How can a small helical protein grip a surface that is both greasy and acidic? The target, a ribbon-helix-helix antitoxin from Actinomycetaceae, presents a helix bearing valines and a tryptophan, bordered by carboxylates and loops. A binder must cover the nonpolar part without stranding nearby polar groups away from water.

Target: MLTYNELTRGGTMDRDSLYDAARQALSREGHEDGGPGFRLDCVDAVTRWVVAVAVEKAAATTLLDADIQGASTVEDLVDLADVQTQAADRRAGA

Starting binder: SPRLRRALEELLQRILEEMIRAGVPPETAREIVRRLRTSVNQMYVDQRRRHPRASDEAILRRIKEGIRAYLFRLHREYGVEGFEEVERLLD

Co-folded model of the target and the binder:
């Protein structure tokens, strides 16, 4: 369970959860080496979407289609999701 | 493959119809399917390039997995529910 302090850091604590989600999705797709440097432009487009959606689910956000298609690595997706959750937190607080 | 292309377009049309039947506003359903069609075309080109010897059935099955992932994200983006009948089209 996340503590109050972890939640107030604007989602940076969630990066481990996002990486875990991507790794698990890649493992189901047959890629056991799914770390931050994993090249998403080297797998088929279906795998890219499956991984991207897993990251979106973990971050509770929705990325732009173009950003998903432009991400080169798992870290690129996680960075995008982290930015999106920070922006969404500001809108919900407005 | 003209046959696979027709099967994919038929699937997209059925998805559209099921979303409208489930109560998704028609304009929203049409926008979702337009975006989905764009992604499906990209998946098709990619699958043909990476797997030039794969059967139409194997490619269709793979693209259905991509469609399922894509549609799941749209619950959050559009606030729509009731995709269960659409998921049956992807089985």

Structures and outcomes are all computed, with each effect judged from a predicted interface and nothing measured in a laboratory. Every mutation is in the binder, and each mutant is compared with the template, the best design so far.

What happens with p.Arg50Glu in helix 2 and p.Glu77Leu in helix 3?

Result: Predicted affinity falls sharply. Binder Arg50 hydrogen-bonds to the backbone of target Val43 and rests against Val43 and Asp44, while binder Glu77 touches target Thr62. Neither replacement keeps a steady contact, and binder Arg76 loses its backbone bond to target Ala60. Glutamate probably suits the acidic loop poorly, though the two mutations cannot be separated.

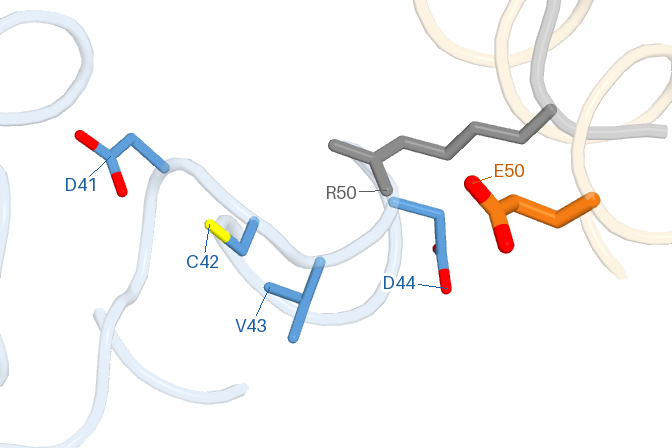
Binder p.Arg50Glu beside target Val43 and Asp44, with the old side chain gray, the new one orange and target residues blue. These views use one predicted model apiece and draw its polar contacts as dashes; the text counts only contacts that most of the models share.

What do p.Gln47Leu in helix 2 and p.Gly79Glu in a loop do?

Result: The modelled interaction gets stronger, and this mutant becomes the template. Binder position 47 trades a hydrogen bond to target Asp44 for packing against it. Position 79 makes no steady target contact before or after. Leucine may cover the surface better, but the credit belongs to the pair.

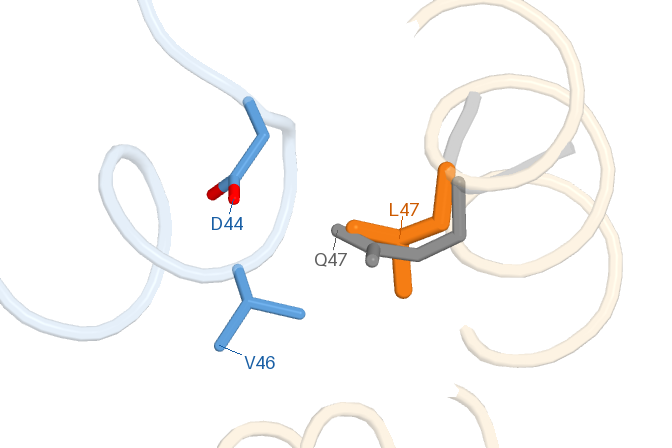
Binder p.Gln47Leu near target Asp44 and Val46.

How does p.Arg35His in helix 2 fare alongside p.Arg76Asn in helix 3?

Result: The mutant is inferior by the score. Binder Arg35 gives up its salt bridge to target Asp65, and Arg76 its contact with target Ala60. The shorter replacements apparently cannot reach. Binder Tyr70 and Arg73 also lose some packing.

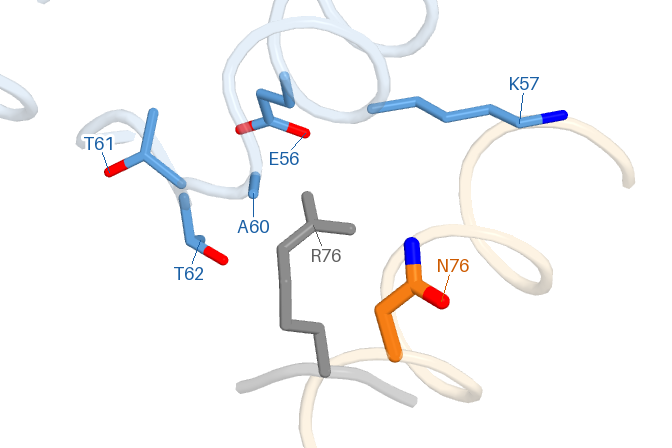
Binder p.Arg76Asn near target Ala60, Thr61 and Thr62.

What follows from p.Arg73His in helix 3?

Result: Computed binding goes up, so His73 joins the template. Arginine forms salt bridges with target Glu56 and Asp65, bonds to the Leu63 backbone and lies against Trp49, Val53 and Glu56. Histidine still packs against Trp49 and Glu56 and hydrogen-bonds to both acids. Its compact polar ring may let the helix settle, since binder Ala69 now meets target Trp49 and binder Arg50 gains a bond to the backbone of target Cys42.

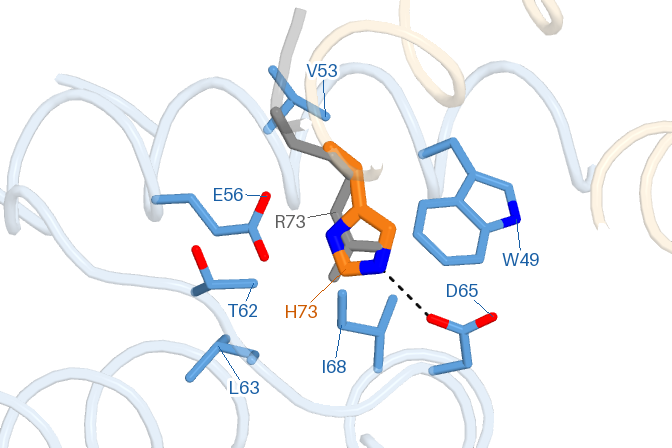
Binder p.Arg73His among target Trp49, Glu56 and Asp65.

What is the effect of p.Gln42Gly in helix 2?

Result: Predicted affinity holds about level, and the template stays. The hydrogen bond from binder Gln42 to target Gln69 disappears, so it seems to contribute little, perhaps because water can replace it.

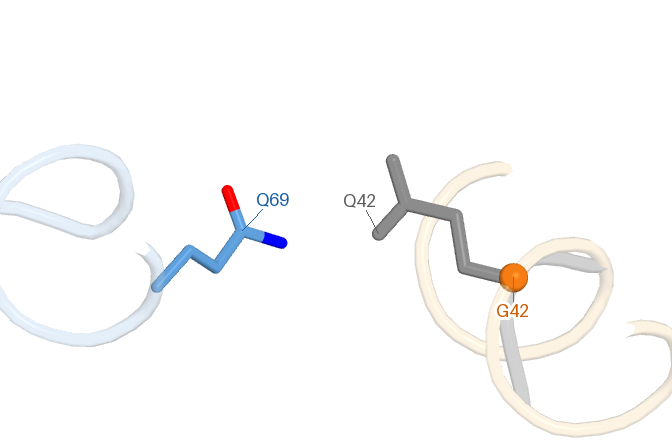
Binder p.Gln42Gly opposite target Gln69.

How does p.Asp46Glu in helix 2 compare?

Result: Computed binding is essentially unchanged, and the mutation is not kept. The longer acid retains the packing and backbone bond at target Ala45, touches Asp44 and adds a salt bridge to target Arg48. Binder Arg50, however, loses its bond to target Val43, which may offset the gain.

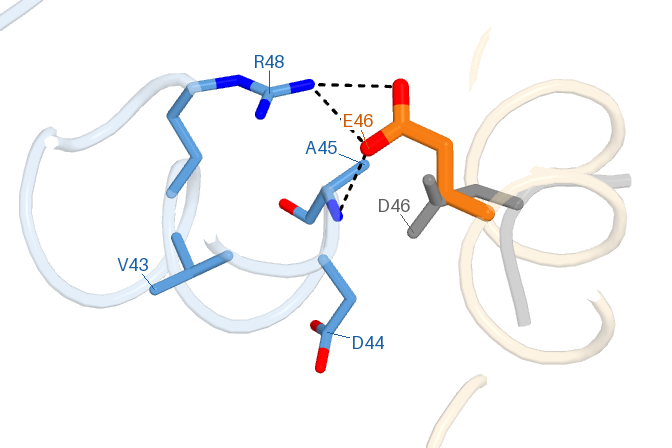
Binder p.Asp46Glu near target Asp44, Ala45 and Arg48.

What comes of p.His73Met with p.Arg76Ser, both in helix 3?

Result: The modelled interaction gets much weaker. Methionine extends the packing to target Val53 and Ile68 but loses histidine's hydrogen bonds to Glu56 and Asp65. Serine loses arginine's bonds to the backbone of target Ala60 and Thr61. Extra nonpolar contact apparently cannot pay for these combined losses.

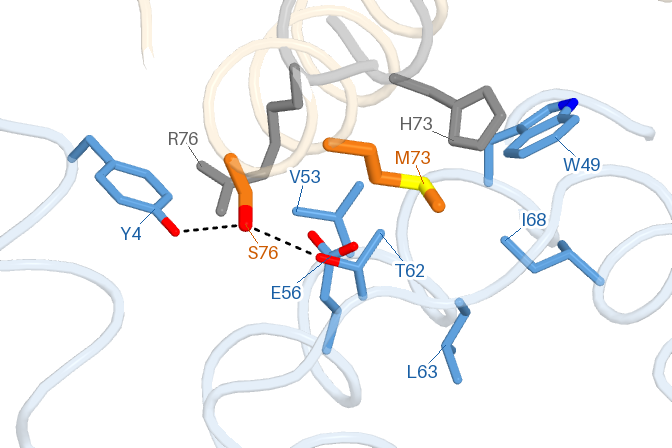
Binder p.His73Met and p.Arg76Ser near target Trp49, Val53, Glu56 and Ile68.

What do p.Arg35Glu and p.Arg50Met do in helix 2?

Result: This pair is expected to hurt. Binder Glu35 puts a negative charge beside target Asp65, replacing a salt bridge. Met50 still lies against target Val43 and Asp44 but cannot donate arginine's hydrogen bonds to the Cys42 and Val43 backbone. Either change could be responsible, and small gains elsewhere do not compensate.

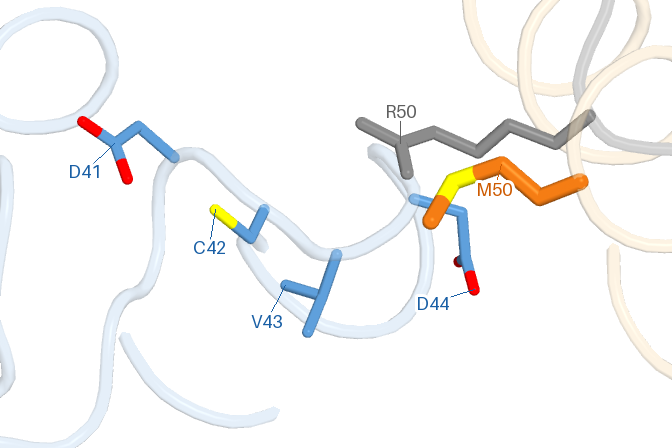
Binder p.Arg50Met beside target Cys42, Val43 and Asp44.

How do p.Ala69Trp and p.His73Thr in helix 3 turn out?

Result: The mutant is far inferior by the score, and no reliable bound arrangement emerges. In the template, binder Ala69 fits against target Trp49 and Val50, while His73 bonds to two target acids. Tryptophan may be too bulky and threonine too short, but there are no trustworthy new contacts to check.

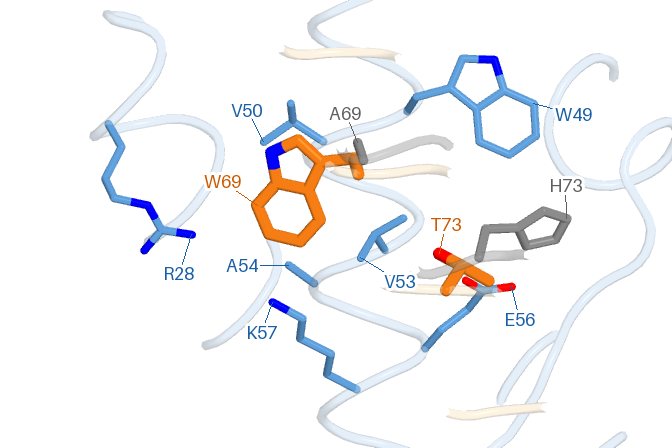
Binder p.Ala69Trp and p.His73Thr laid onto the template's pose, near target Trp49, Val50 and Glu56.

What happens with p.Arg62Val in helix 3?

Result: Predicted affinity falls steeply, and the binder's placement becomes uncertain. Binder Arg62 forms salt bridges with target Glu29 and Asp44, hydrogen-bonds to Thr47 and rests on Val46. Valine can supply none of those polar links. Because it is the only mutation, this points to Arg62 as an anchor.

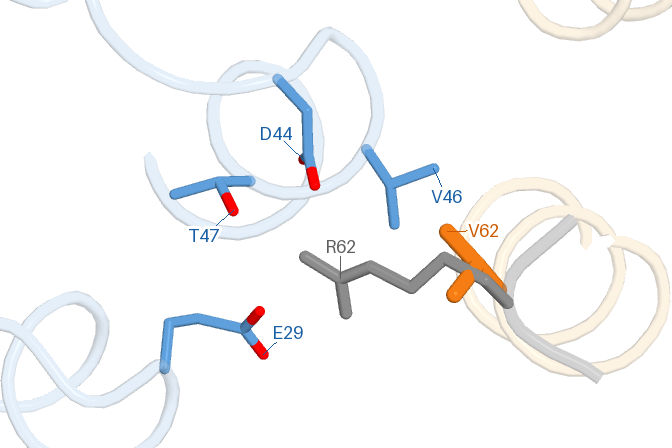
Binder p.Arg62Val laid onto the template's pose, near target Glu29, Asp44, Val46 and Thr47.

What do p.Ser39Val in helix 2 and p.Glu65Val in helix 3 bring?

Result: The mutant is superior by the score, and both valines enter the template. Binder Ser39 only grazes target Trp49, and binder Glu65 only grazes target Val46. Each valine packs properly against the same partner. Matching nonpolar side chains to nonpolar surface is the likely benefit, though neither mutation is tested alone.

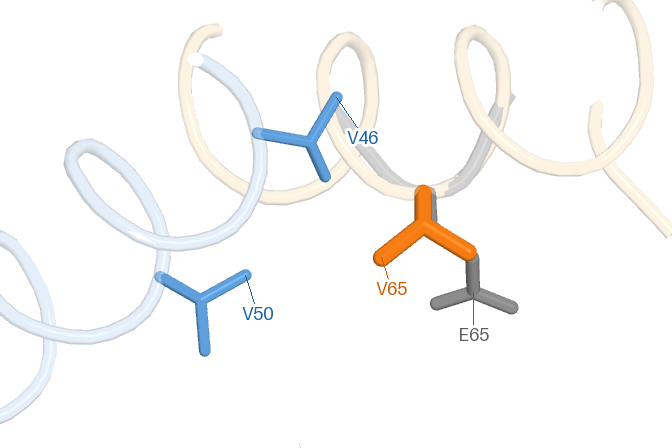
Binder p.Glu65Val near target Val46 and Val50.

How does p.Phe72Met in helix 3 fare?

Result: The modelled interaction stays about as strong, so Phe72 remains. The ring lies against target Val53 and Lys57, whereas methionine meets only Val53. The Lys57 contact appears dispensable.

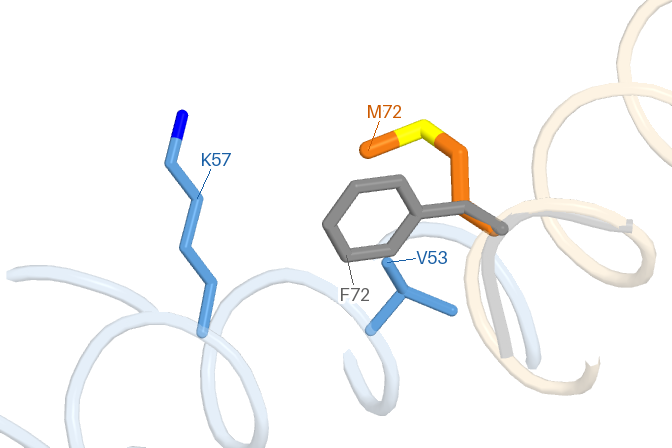
Binder p.Phe72Met beside target Val53 and Lys57.

What does p.Gln42Leu do in helix 2?

Result: The score is much the same, and the template is retained. Leucine just brushes target Gln69 in place of the hydrogen bond. As with glycine, losing that bond seems to cost little.

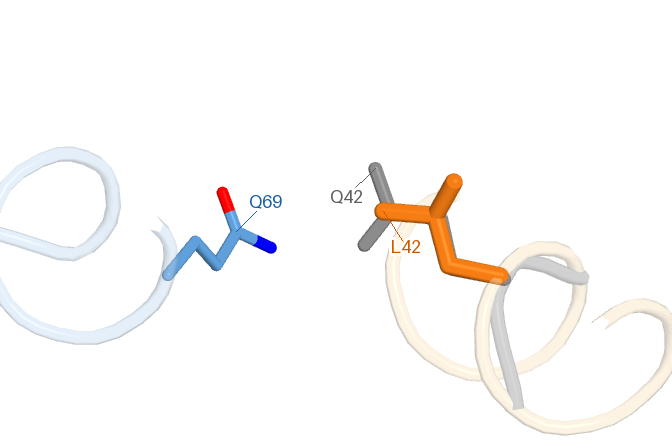
Binder p.Gln42Leu opposite target Gln69.

What follows from p.His73Phe with p.Arg76Ser in helix 3?

Result: Computed binding goes down a long way. Phenylalanine packs against target Trp49, Glu56, Leu63, Asp65 and Ile68 but offers the acids no hydrogen bonds. Serine again drops the bonds to the target's Ala60 and Thr61 backbone. Since the Met73 mutant also carries Ser76, neither comparison isolates the cost of replacing histidine.

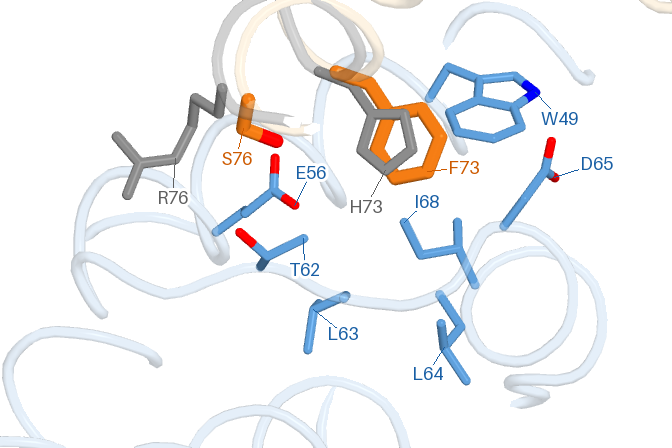
Binder p.His73Phe and p.Arg76Ser near target Trp49, Glu56, Leu63 and Asp65.

How do p.Arg35Tyr and p.Arg50Asn in helix 2 compare?

Result: Predicted affinity falls. Tyrosine forfeits the salt bridge to target Asp65. Asparagine touches target Asp44 but loses the backbone bonds that Arg50 makes in this template to Asp41 and Val43. Polarity alone may not replace arginine's reach and charge.

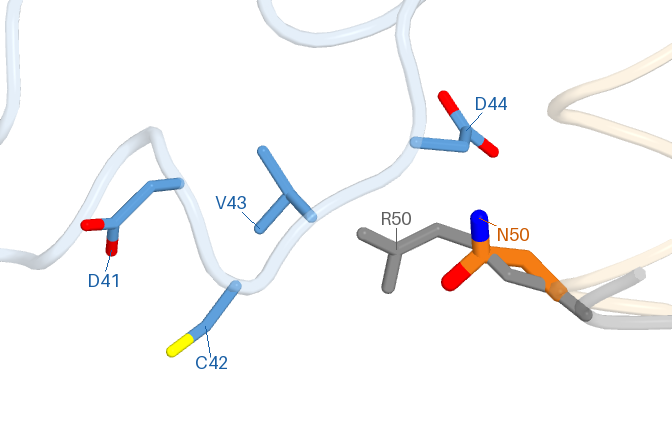
Binder p.Arg50Asn near target Asp41, Val43 and Asp44.

What comes of p.Arg62Leu with p.Arg76Lys in helix 3?

Result: The modelled interaction gets weaker. Leucine loses the links to target Glu29, Asp44 and Thr47 and scarcely meets Val46. Lysine keeps the charge but not the bonds to the target's Ala60 and Thr61 backbone, suggesting that arginine's forked head matters there. The contacts do not explain why the drop is smaller than with Val62, which sits in an earlier template.

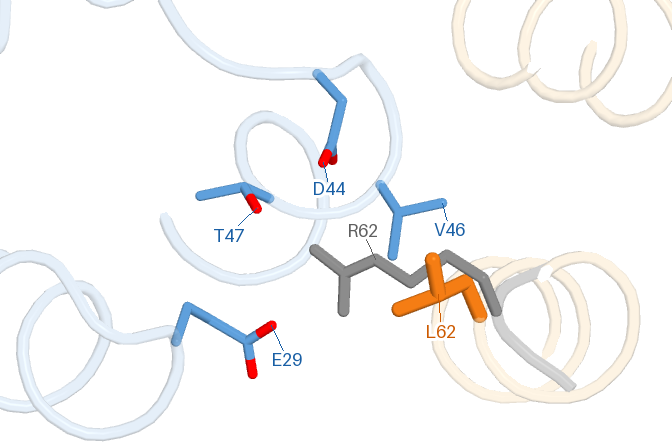
Binder p.Arg62Leu near target Glu29, Asp44, Val46 and Thr47.

What is the effect of p.Gly66Tyr with p.Tyr70His in helix 3?

Result: Together they are expected to hurt badly. Binder Tyr66 packs against target Val46 and Trp49, where glycine only skims Val46. Binder His70 keeps Trp49 but loses tyrosine's packing and hydrogen bond at target Asp65. Binder Arg50, Ala69 and His73 also shed contacts, so the added bulk may push the helix out of position.

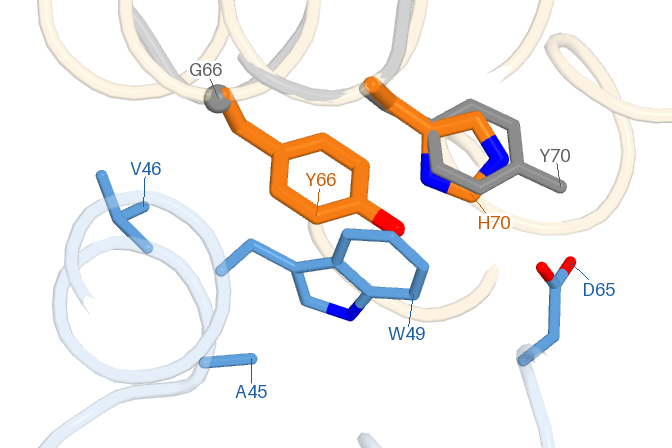
Binder p.Gly66Tyr and p.Tyr70His near target Val46, Trp49 and Asp65.

The best design carries p.Ser39Val, p.Gln47Leu, p.Glu65Val, p.Arg73His and p.Gly79Glu. It is far superior to the starting binder by the score, and its interface is predicted with confidence.

Final binder: SPRLRRALEELLQRILEEMIRAGVPPETAREIVRRLRTVVNQMYVDLRRRHPRASDEAILRRIKVGIRAYLFHLHREYEVEGFEEVERLLD

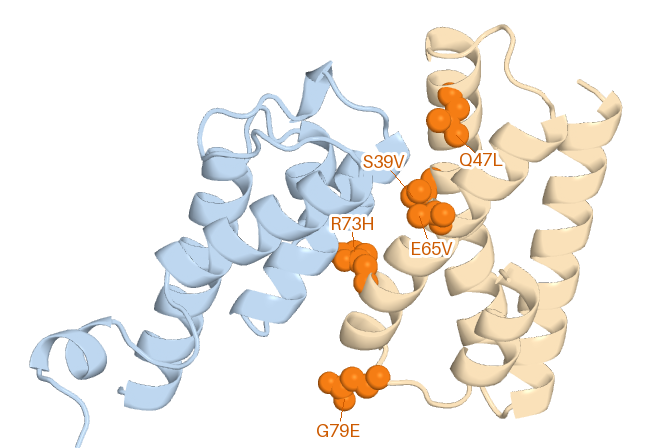
The final complex, with the target pale blue, the binder pale orange and side chains that differ from the start as orange spheres.

The predictions favor a snug nonpolar center with polar anchors around it. Binder Val39, Met43, Val65 and Ala69 cover target Val46, Trp49 and Val50, with Leu47 against target Asp44 and phenylalanine or methionine at 72 against target Val53. Binder His73 and Tyr70 combine packing on target Trp49 with hydrogen bonds to neighboring acids.

Binder Arg62, bridging target Glu29 and Asp44, is the best-supported anchor. Paired mutations also favor arginine at 35 for target Asp65, and at 50 and 76 for the target's backbone in and beside its loops. Binder position 42 is tolerant, and 46 accepts either acid.

The predictions argue against shortening these arginines, placing negative charge at 35 or 50, making 73 purely nonpolar, or putting large rings at 66 and 69, although most of these warnings rest on paired mutations.